User: The target is a bacterial transcriptional regulator of the Lrp/AsnC family. Its site is a strand with neighbouring helices, and the binder is a 63-residue minibinder.

Target: MTLTDLDTTDYAILHTLQQEGSIANAELARRLSLSPPAVHARVKRLEEQGFIRGYVALLDRERLGFDMLCFIQISLQLHQLEQVMHFRTVVQQIPEVLECHHVTGEYDYLLKVTVRNRQELERLVMEKLTPIPGVARIHTSLVFSEIKASTALPLSQR

Starting design: NRDGSLRPEYSRKRFRDIDGREIVELEYRLYRRTPEGEELLNTDTLEFLADDEDDFRDFFPYR

Modelled complex:
Amino acid sequence: MTLTDLDTTDYAILHTLQQEGSIANAELARRLSLSPPAVHARVKRLEEQGFIRGYVALLDRERLGFDMLCFIQISLQLHQLEQVMHFRTVVQQIPEVLECHHVTGEYDYLLKVTVRNRQELERLVMEKLTPIPGVARIHTSLVFSEIKASTALPLSQR
Amino acid sequence: NRDGSLRPEYSRKRFRDIDGREIVELEYRLYRRTPEGEELLNTDTLEFLADDEDDFRDFFPYR
Repeated sequence: MTLTDLDTTDYAILHTLQQEGSIANAELARRLSLSPPAVHARVKRLEEQGFIRGYVALLDRERLGFDMLCFIQISLQLHQLEQVMHFRTVVQQIPEVLECHHVTGEYDYLLKVTVRNRQELERLVMEKLTPIPGVARIHTSLVFSEIKASTALPLSQR
Repeated sequence: NRDGSLRPEYSRKRFRDIDGREIVELEYRLYRRTPEGEELLNTDTLEFLADDEDDFRDFFPYR
């Protein structure tokens, strides 16, 4: 259940921040025809209420030597809740795993991973994922190109 | 393995994707031999461009 008590100004703030997260409050206020204290108060409320989860820099992985991006599908032989919870705990601790989603379909989990090269991918799959108790199948797909990767939500209220 | 009970099995397929690219699919299956037969422990699959064969041919080095 999601709260939607946001007004038009709140949505404009969110729209701008998800495009320009480092914008100064004074500039944001100027664009929205608000005083800087009014913008500051609204931004703080949006953070406190959890609509803004945080601020991070978006990095260029290839410039930083993370040349490979992969999606990995994993199925478990689900015999016990403890095996499922153990799998989720282990995966959360693997830095190369950027995302892990429990999904419908033939597989149980979809992982987004990044590594520097083939040898690191081999170690991730064969030494970190395959040995996890209960893992039955792993399917690794290499990303040829990233056509679109956006963090921006489509905040049209229509 | 201590007793030779583990048996790897490899397979390789080649096909074209919808963009005409040649794709190789490598599959690794690990079986445990028991007196009652074989038990499949896990299956690992990797897909890559055929042009990159030399980079990925030995991705599954279990021997």

How do they fit together?

Advisor: All the structures and binding effects here are predicted by computation, not measured. The binder's third strand pairs with the target's strand, with binder Thr43, Thr45 and Glu47 making backbone hydrogen bonds to target Ala136, Ile138 and Thr140. Binder Asp44 hydrogen-bonds to target Thr130. Phe56, on the binder's helix, rests against target Met68, Arg118 and Leu142, while Phe59 and Phe60 in the following loop cover the target's helical surface. Binder Arg21, Ile23 and Leu49 gather around target Phe144.

User: What does Y62F do to the binder?

Advisor: It is predicted to be tolerated, with no real change. Neither tyrosine nor phenylalanine at this loop position keeps a steady contact with the target, so the hydroxyl probably matters little. The starting design stays.

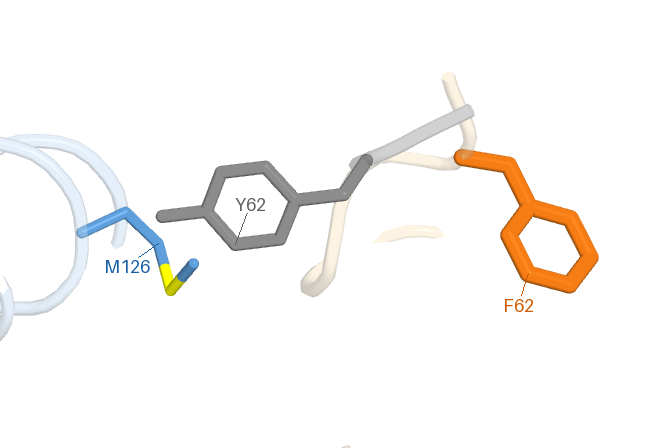
Y62F near target Met126, with the old side chain gray, the new one orange and the target's residues blue. Here and below, any dashes link polar atoms that lie close in one sampled model; the discussion ignores those that don't recur across predictions.

User: What about E47Q/F56Y/F59K?

Advisor: This mutant is predicted to be severely damaging and is dropped. It has no reliable bound arrangement, so its new contacts are unknown. Binder Phe59 originally lies against target Leu121, Glu122 and Val125, and lysine may suit that largely nonpolar patch poorly. However, the added hydroxyl at binder position 56 and the lost charge beside target His139 could also contribute.

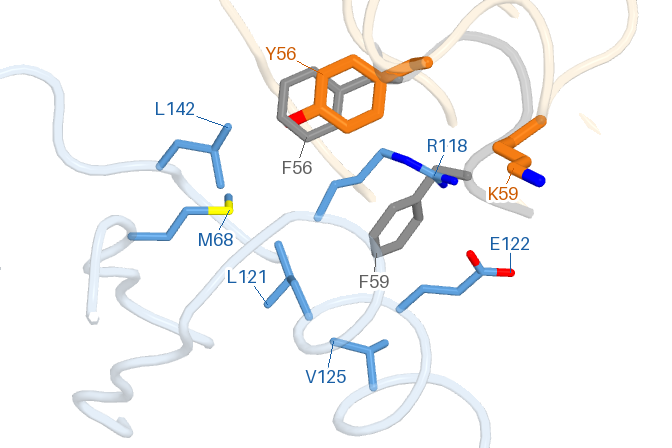
F59K and F56Y laid onto the earlier pose, with target Met68, Arg118, Leu121, Glu122, Val125 and Leu142.

User: And Y28R/T45I/P61G?

Advisor: These are expected to help, and the mutant becomes the best design so far. On the binder's second strand, Arg28 reaches target Met126, where tyrosine had no lasting contact. Binder Ile45 keeps threonine's backbone bonds and its contact with target His139, and loop residue Gly61, like proline, only grazes target Glu122. Nearby packing shifts both ways, and no single mutation can take the credit.

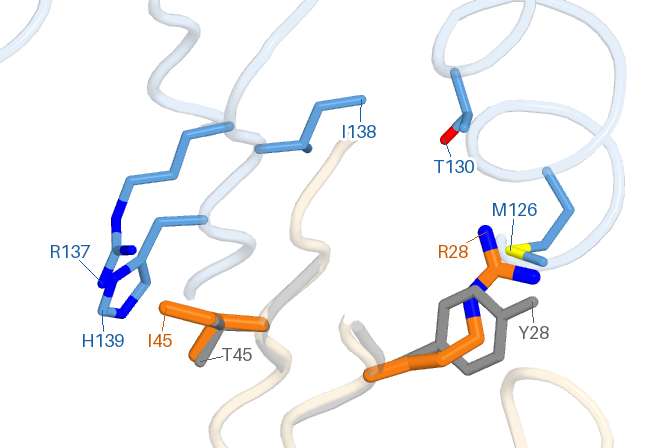
T45I and Y28R with target Met126, Thr130, Arg137, Ile138 and His139.

User: How does T43K fare on that design?

Advisor: It is expected to hurt, so threonine stays. Both residues make the same backbone bonds and lie against target Arg137. Placing a positive lysine beside that arginine may be unfavorable, though the contacts themselves do not change.

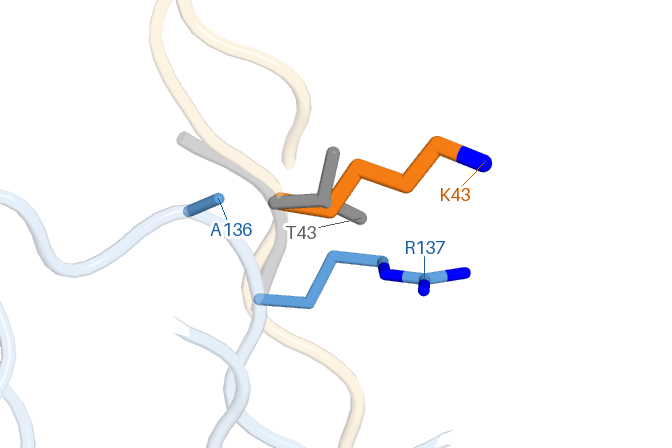
T43K beside target Ala136 and Arg137.

User: What happens with D44N?

Advisor: D44N is predicted to be highly advantageous and joins the best design so far. Asparagine keeps the hydrogen bond from the binder's third strand to target Thr130 and adds packing against target Ile138, while binder Phe59 regains target Val125 and binder Leu46 loses target Leu142. A plausible reason for the gain is that a neutral amide is easier to bury among nonpolar groups than a carboxylate of similar size.

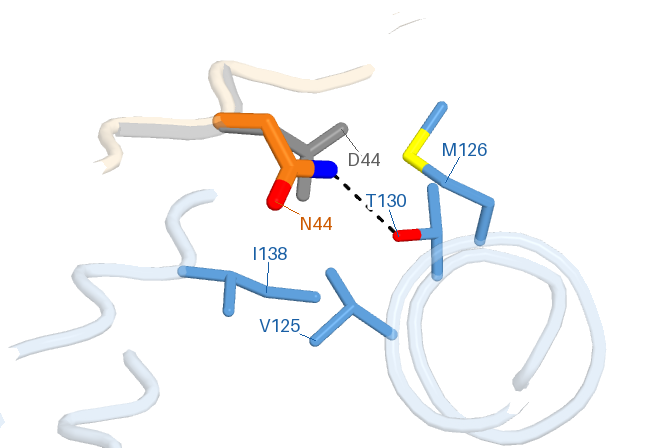
D44N among target Val125, Met126, Thr130 and Ile138.

User: What about R28M/N44F/L49I?

Advisor: The combination is predicted to be damaging and is not kept. Binder Phe44 touches target Val125, Met126, Thr130 and Ile138 but cannot make asparagine's hydrogen bond. Binder Met28 loses arginine's now faint contacts, and Ile49 still meets target Phe144. The salt bridge between binder Asp58 and target Arg118 also disappears. The lost polar contacts may outweigh the extra packing.

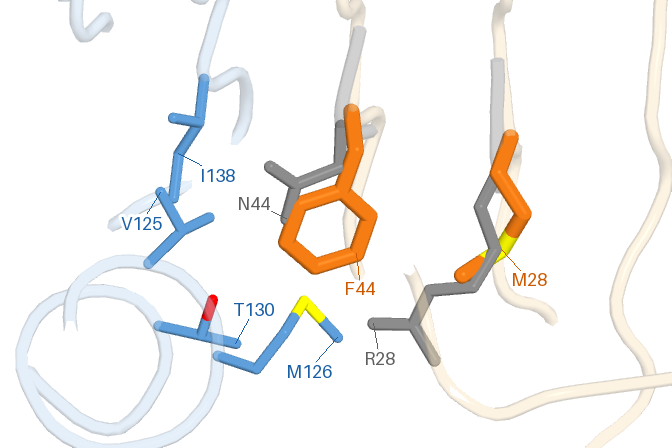
N44F and R28M with target Val125, Met126, Thr130 and Ile138.

User: And R28W alone?

Advisor: That is expected to hurt, and arginine remains. Tryptophan settles against target Met126, which arginine only brushes, but the binder's Asp58 loses its salt bridge. The bulky ring may shift how the binder sits, so a new local contact need not mean an overall gain.

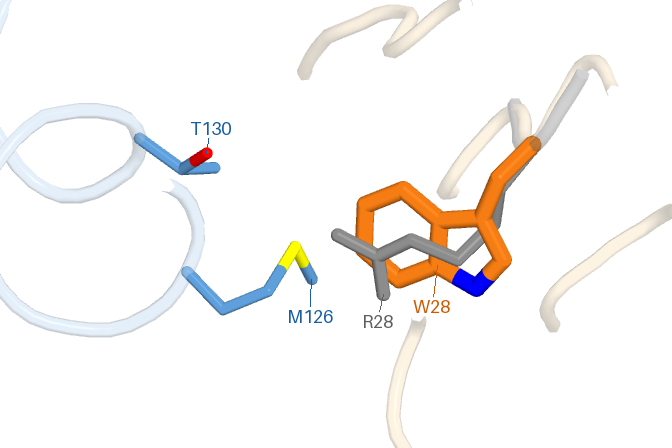
R28W near target Met126 and Thr130.

User: What does F56S do?

Advisor: It is predicted to be very damaging, so it is discarded. Phenylalanine reaches from the binder's helix to target Met68, Arg118 and Leu142, whereas serine hardly reaches even Arg118, and the binder's Asp58 salt bridge goes too. A small polar side chain probably leaves this nonpolar patch unfilled.

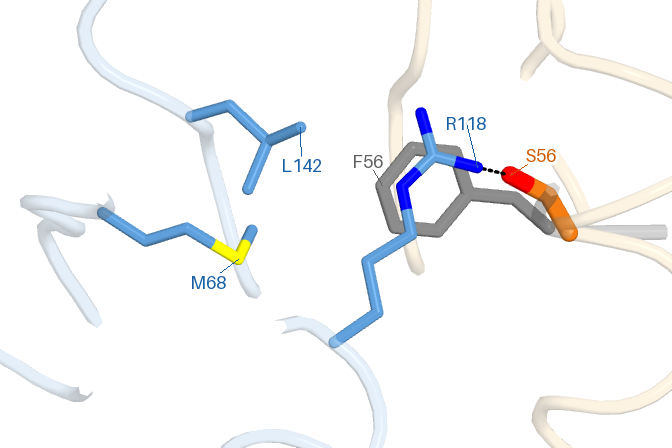
F56S with target Met68, Arg118 and Leu142.

User: How about D17V/I45V/L49A?

Advisor: These are predicted to be tolerated, leaving the best design so far unchanged. Binder Val45, branched like isoleucine and well suited to a strand, keeps the backbone pairing and the contact with target His139. Binder Ala49 still touches target Phe144, and Val17 on the first strand gives up only a glancing contact with it. A new salt bridge from binder Glu27 to target Arg137 comes with no net gain.

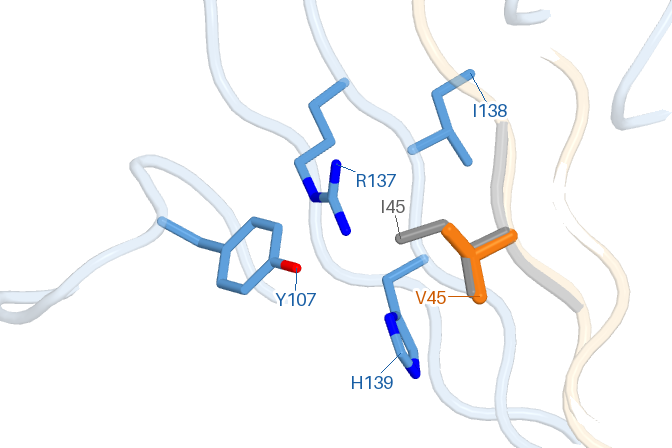
I45V with target Tyr107, Arg137, Ile138 and His139.

User: What is the prediction for N44Y?

Advisor: It is expected to hurt badly, and asparagine stays. Tyrosine lies against target Val125, Ile138 and Thr140, hydrogen-bonding to Thr140 in place of Thr130. Meanwhile binder Phe56 loses target Met68, binder Phe59 loses target Val125, and the binder's Asp58 salt bridge breaks. This suggests that the large ring crowds its neighbours out of position.

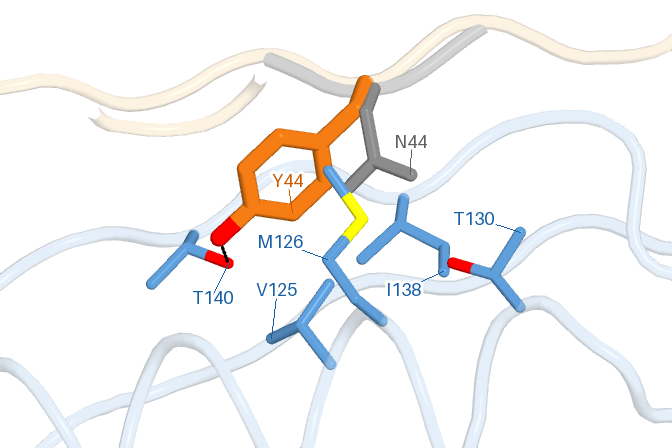
N44Y among target Val125, Met126, Thr130, Ile138 and Thr140.

User: And N44Y/E47Y/F56L?

Advisor: This mutant is also predicted to be severely damaging and is set aside. No dependable bound structure emerges, so its contacts cannot be read. N44Y alone may be enough to account for the result, which leaves the effects of replacing binder Glu47 and shrinking Phe56 unresolved.

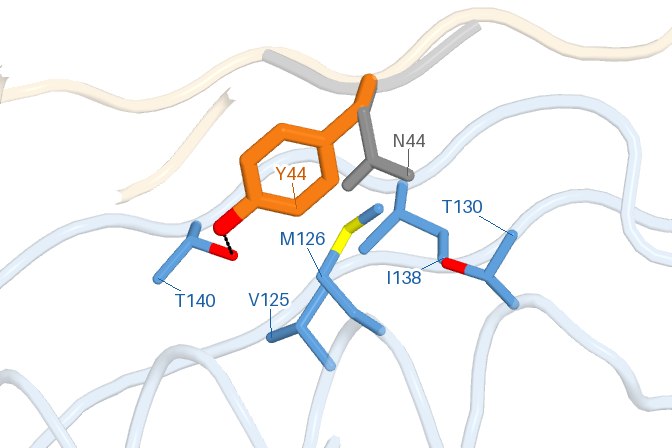
N44Y in the triple mutant, with target Val125, Met126, Thr130, Ile138 and Thr140.

User: What about N44L/D55Q/F59Y?

Advisor: Together they are expected to hurt, and none is kept. Binder Leu44 packs against target Met126, Thr130 and Ile138 without asparagine's hydrogen bond. In the binder's helix, Gln55 retains a backbone bond to target Arg118, though Asp58 loses its salt bridge. Binder Tyr59 trades contact with target Val125 for a hydrogen bond to the backbone of target Leu121. Losing asparagine is a plausible cause, but it is not isolated here.

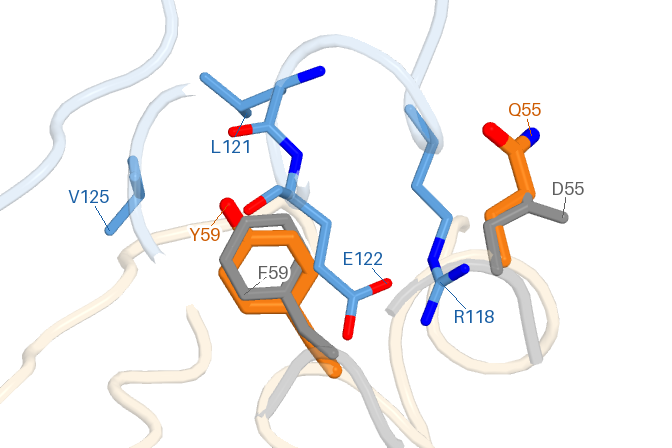
F59Y and D55Q with target Arg118, Leu121, Glu122 and Val125.

User: How does N44D/I45T/G61P compare?

Advisor: Restoring these starting residues is predicted to be very damaging, so the best design so far stands. Their contacts scarcely change: binder Asp44 still meets target Thr130 and Ile138, binder Thr45 keeps the strand paired, and Pro61 has no steady partner. Elsewhere the binder's Asp58 salt bridge is lost. Taken with D44N, this suggests that charge at position 44 matters even when the hydrogen bond and packing survive.

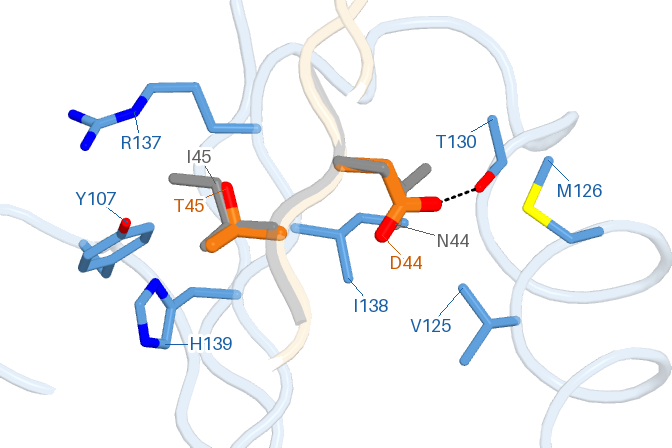
I45T and N44D with target residues including Thr130, Arg137, Ile138 and His139.

User: What comes of R21N/R28I/E47S?

Advisor: The set is expected to hurt and is not carried forward. Binder Ser47 keeps the hydrogen bonds to target His139 and Thr140 but lacks glutamate's packing against the histidine. Binder Asn21 still touches target Phe144, while binder Ile28 has no stable contact and Asp58 loses its salt bridge. Shorter side chains may cover the target less well, though their shares cannot be separated.

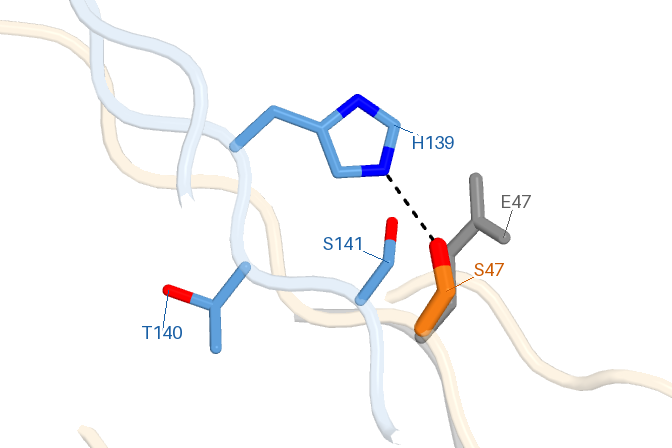
E47S beside target His139, Thr140 and Ser141.

User: And L46Q/D58E/F59N?

Advisor: They are predicted to be highly damaging and are dropped. Binder Asn59 touches only target Arg118, giving up phenylalanine's contacts with target Leu121, Glu122 and Val125. Binder Glu58 loses both of aspartate's links to that arginine, which pairs with binder Asp52 instead. Binder Gln46 stays against target Thr140. The binder's helix appears to shift, perhaps because nonpolar support is removed.

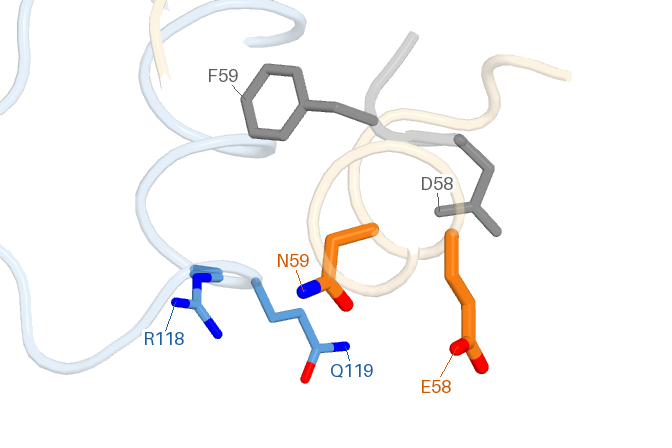
F59N and D58E near target Arg118 and Gln119, with the old binder laid onto the new pose.

User: What does I23L do?

Advisor: It is predicted to be tolerated, without a gain, so isoleucine stays. Either side chain reaches target Phe144 from the binder's second strand, as their similar size and nonpolar character would suggest. Binder Leu46 also picks up target Leu142, to no evident effect.

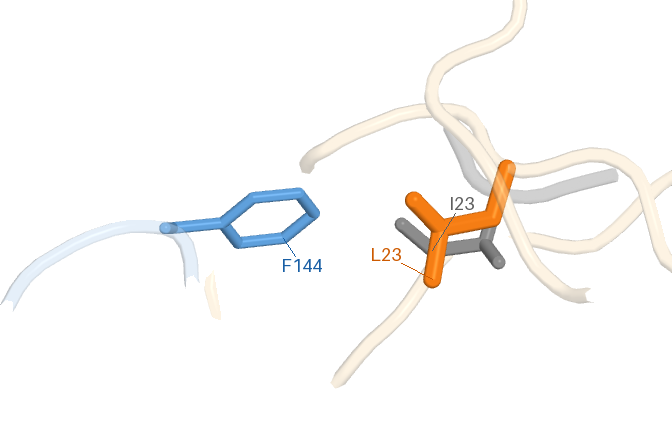
I23L beside target Phe144.

User: How about F56R?

Advisor: Arginine here is expected to hurt and is not adopted. It still lies against target Arg118 but loses target Met68 and Leu142, and it brings two positive charges close together. The binder's Asp58 salt bridge also breaks. Repulsion and lost nonpolar packing probably both contribute.

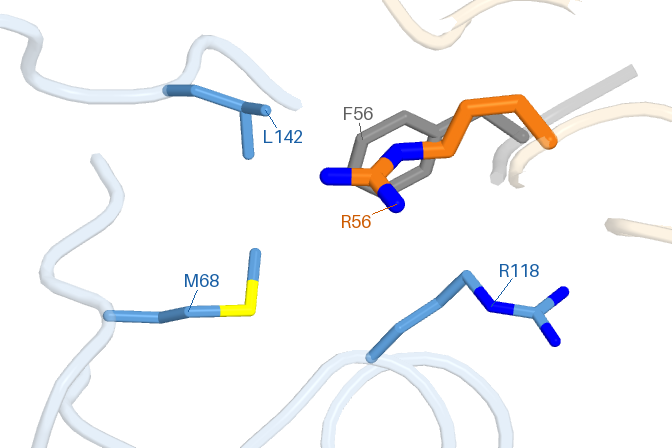
F56R with target Met68, Arg118 and Leu142.

User: And D17E/R21Y/F56G?

Advisor: This mutant is predicted to be damaging and is left behind. Binder Gly56 makes none of the ring's contacts, neither Glu17 nor Tyr21 keeps its predecessor's contact with target Phe144, and binder Asp58 loses its salt bridge. Removing the ring is a likely cause, although the contacts do not explain why the loss is milder than with F56S.

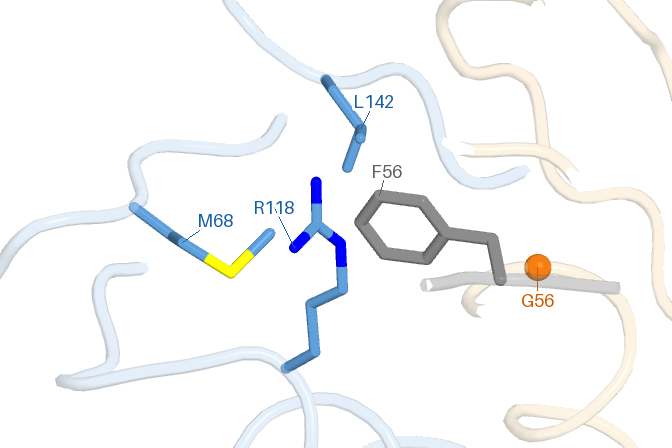
F56G with target Met68, Arg118 and Leu142.

User: What about F56W?

Advisor: Tryptophan is predicted to be tolerated, about level with phenylalanine, which stays. It keeps the contacts with target Met68, Arg118 and Leu142 and adds Leu121. The patch seems to have room for a larger aromatic ring without rewarding it.

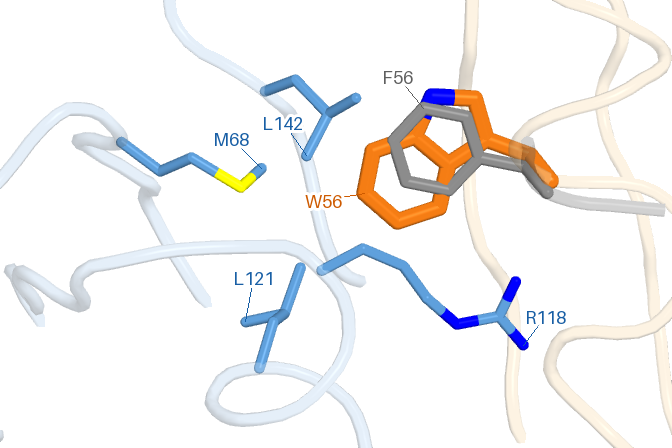
F56W with target Met68, Arg118, Leu121 and Leu142.

User: Which design is best overall?

Advisor: The one carrying Y28R/D44N/T45I/P61G, which is predicted to be far better than the starting design.

Final design: NRDGSLRPEYSRKRFRDIDGREIVELERRLYRRTPEGEELLNTNILEFLADDEDDFRDFFGYR

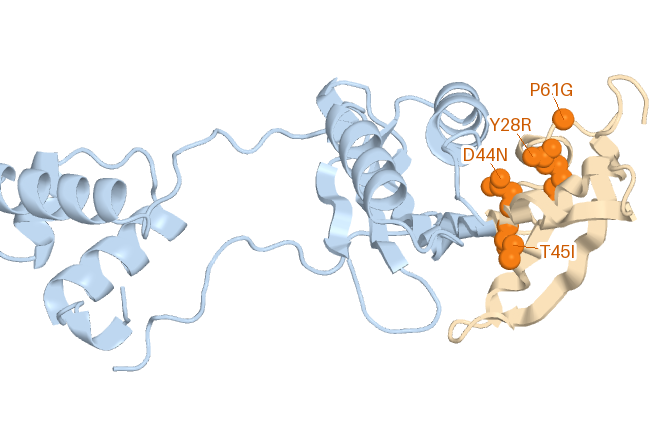
The final complex, with the target pale blue, the binder pale orange and the side chains that differ from the start as orange spheres.

User: What does this target want from a binder?

Advisor: The predictions favor a strand that pairs with the target's backbone through binder positions 43, 45 and 47, with a compact, neutral asparagine at 44 bonding to target Thr130. They also favor phenylalanine or tryptophan at binder position 56, against target Met68, Arg118 and Leu142. Binder Phe59 on the helical surface and the salt bridge from binder Asp58 to target Arg118 look worth keeping, though neither residue is mutated alone. Binder positions 23, 45, 49 and 62 accept modest nonpolar substitutions.

On the binder, the predictions argue against aspartate or bulky side chains at 44, small or positively charged residues at 56, lysine at 43 and tryptophan at 28.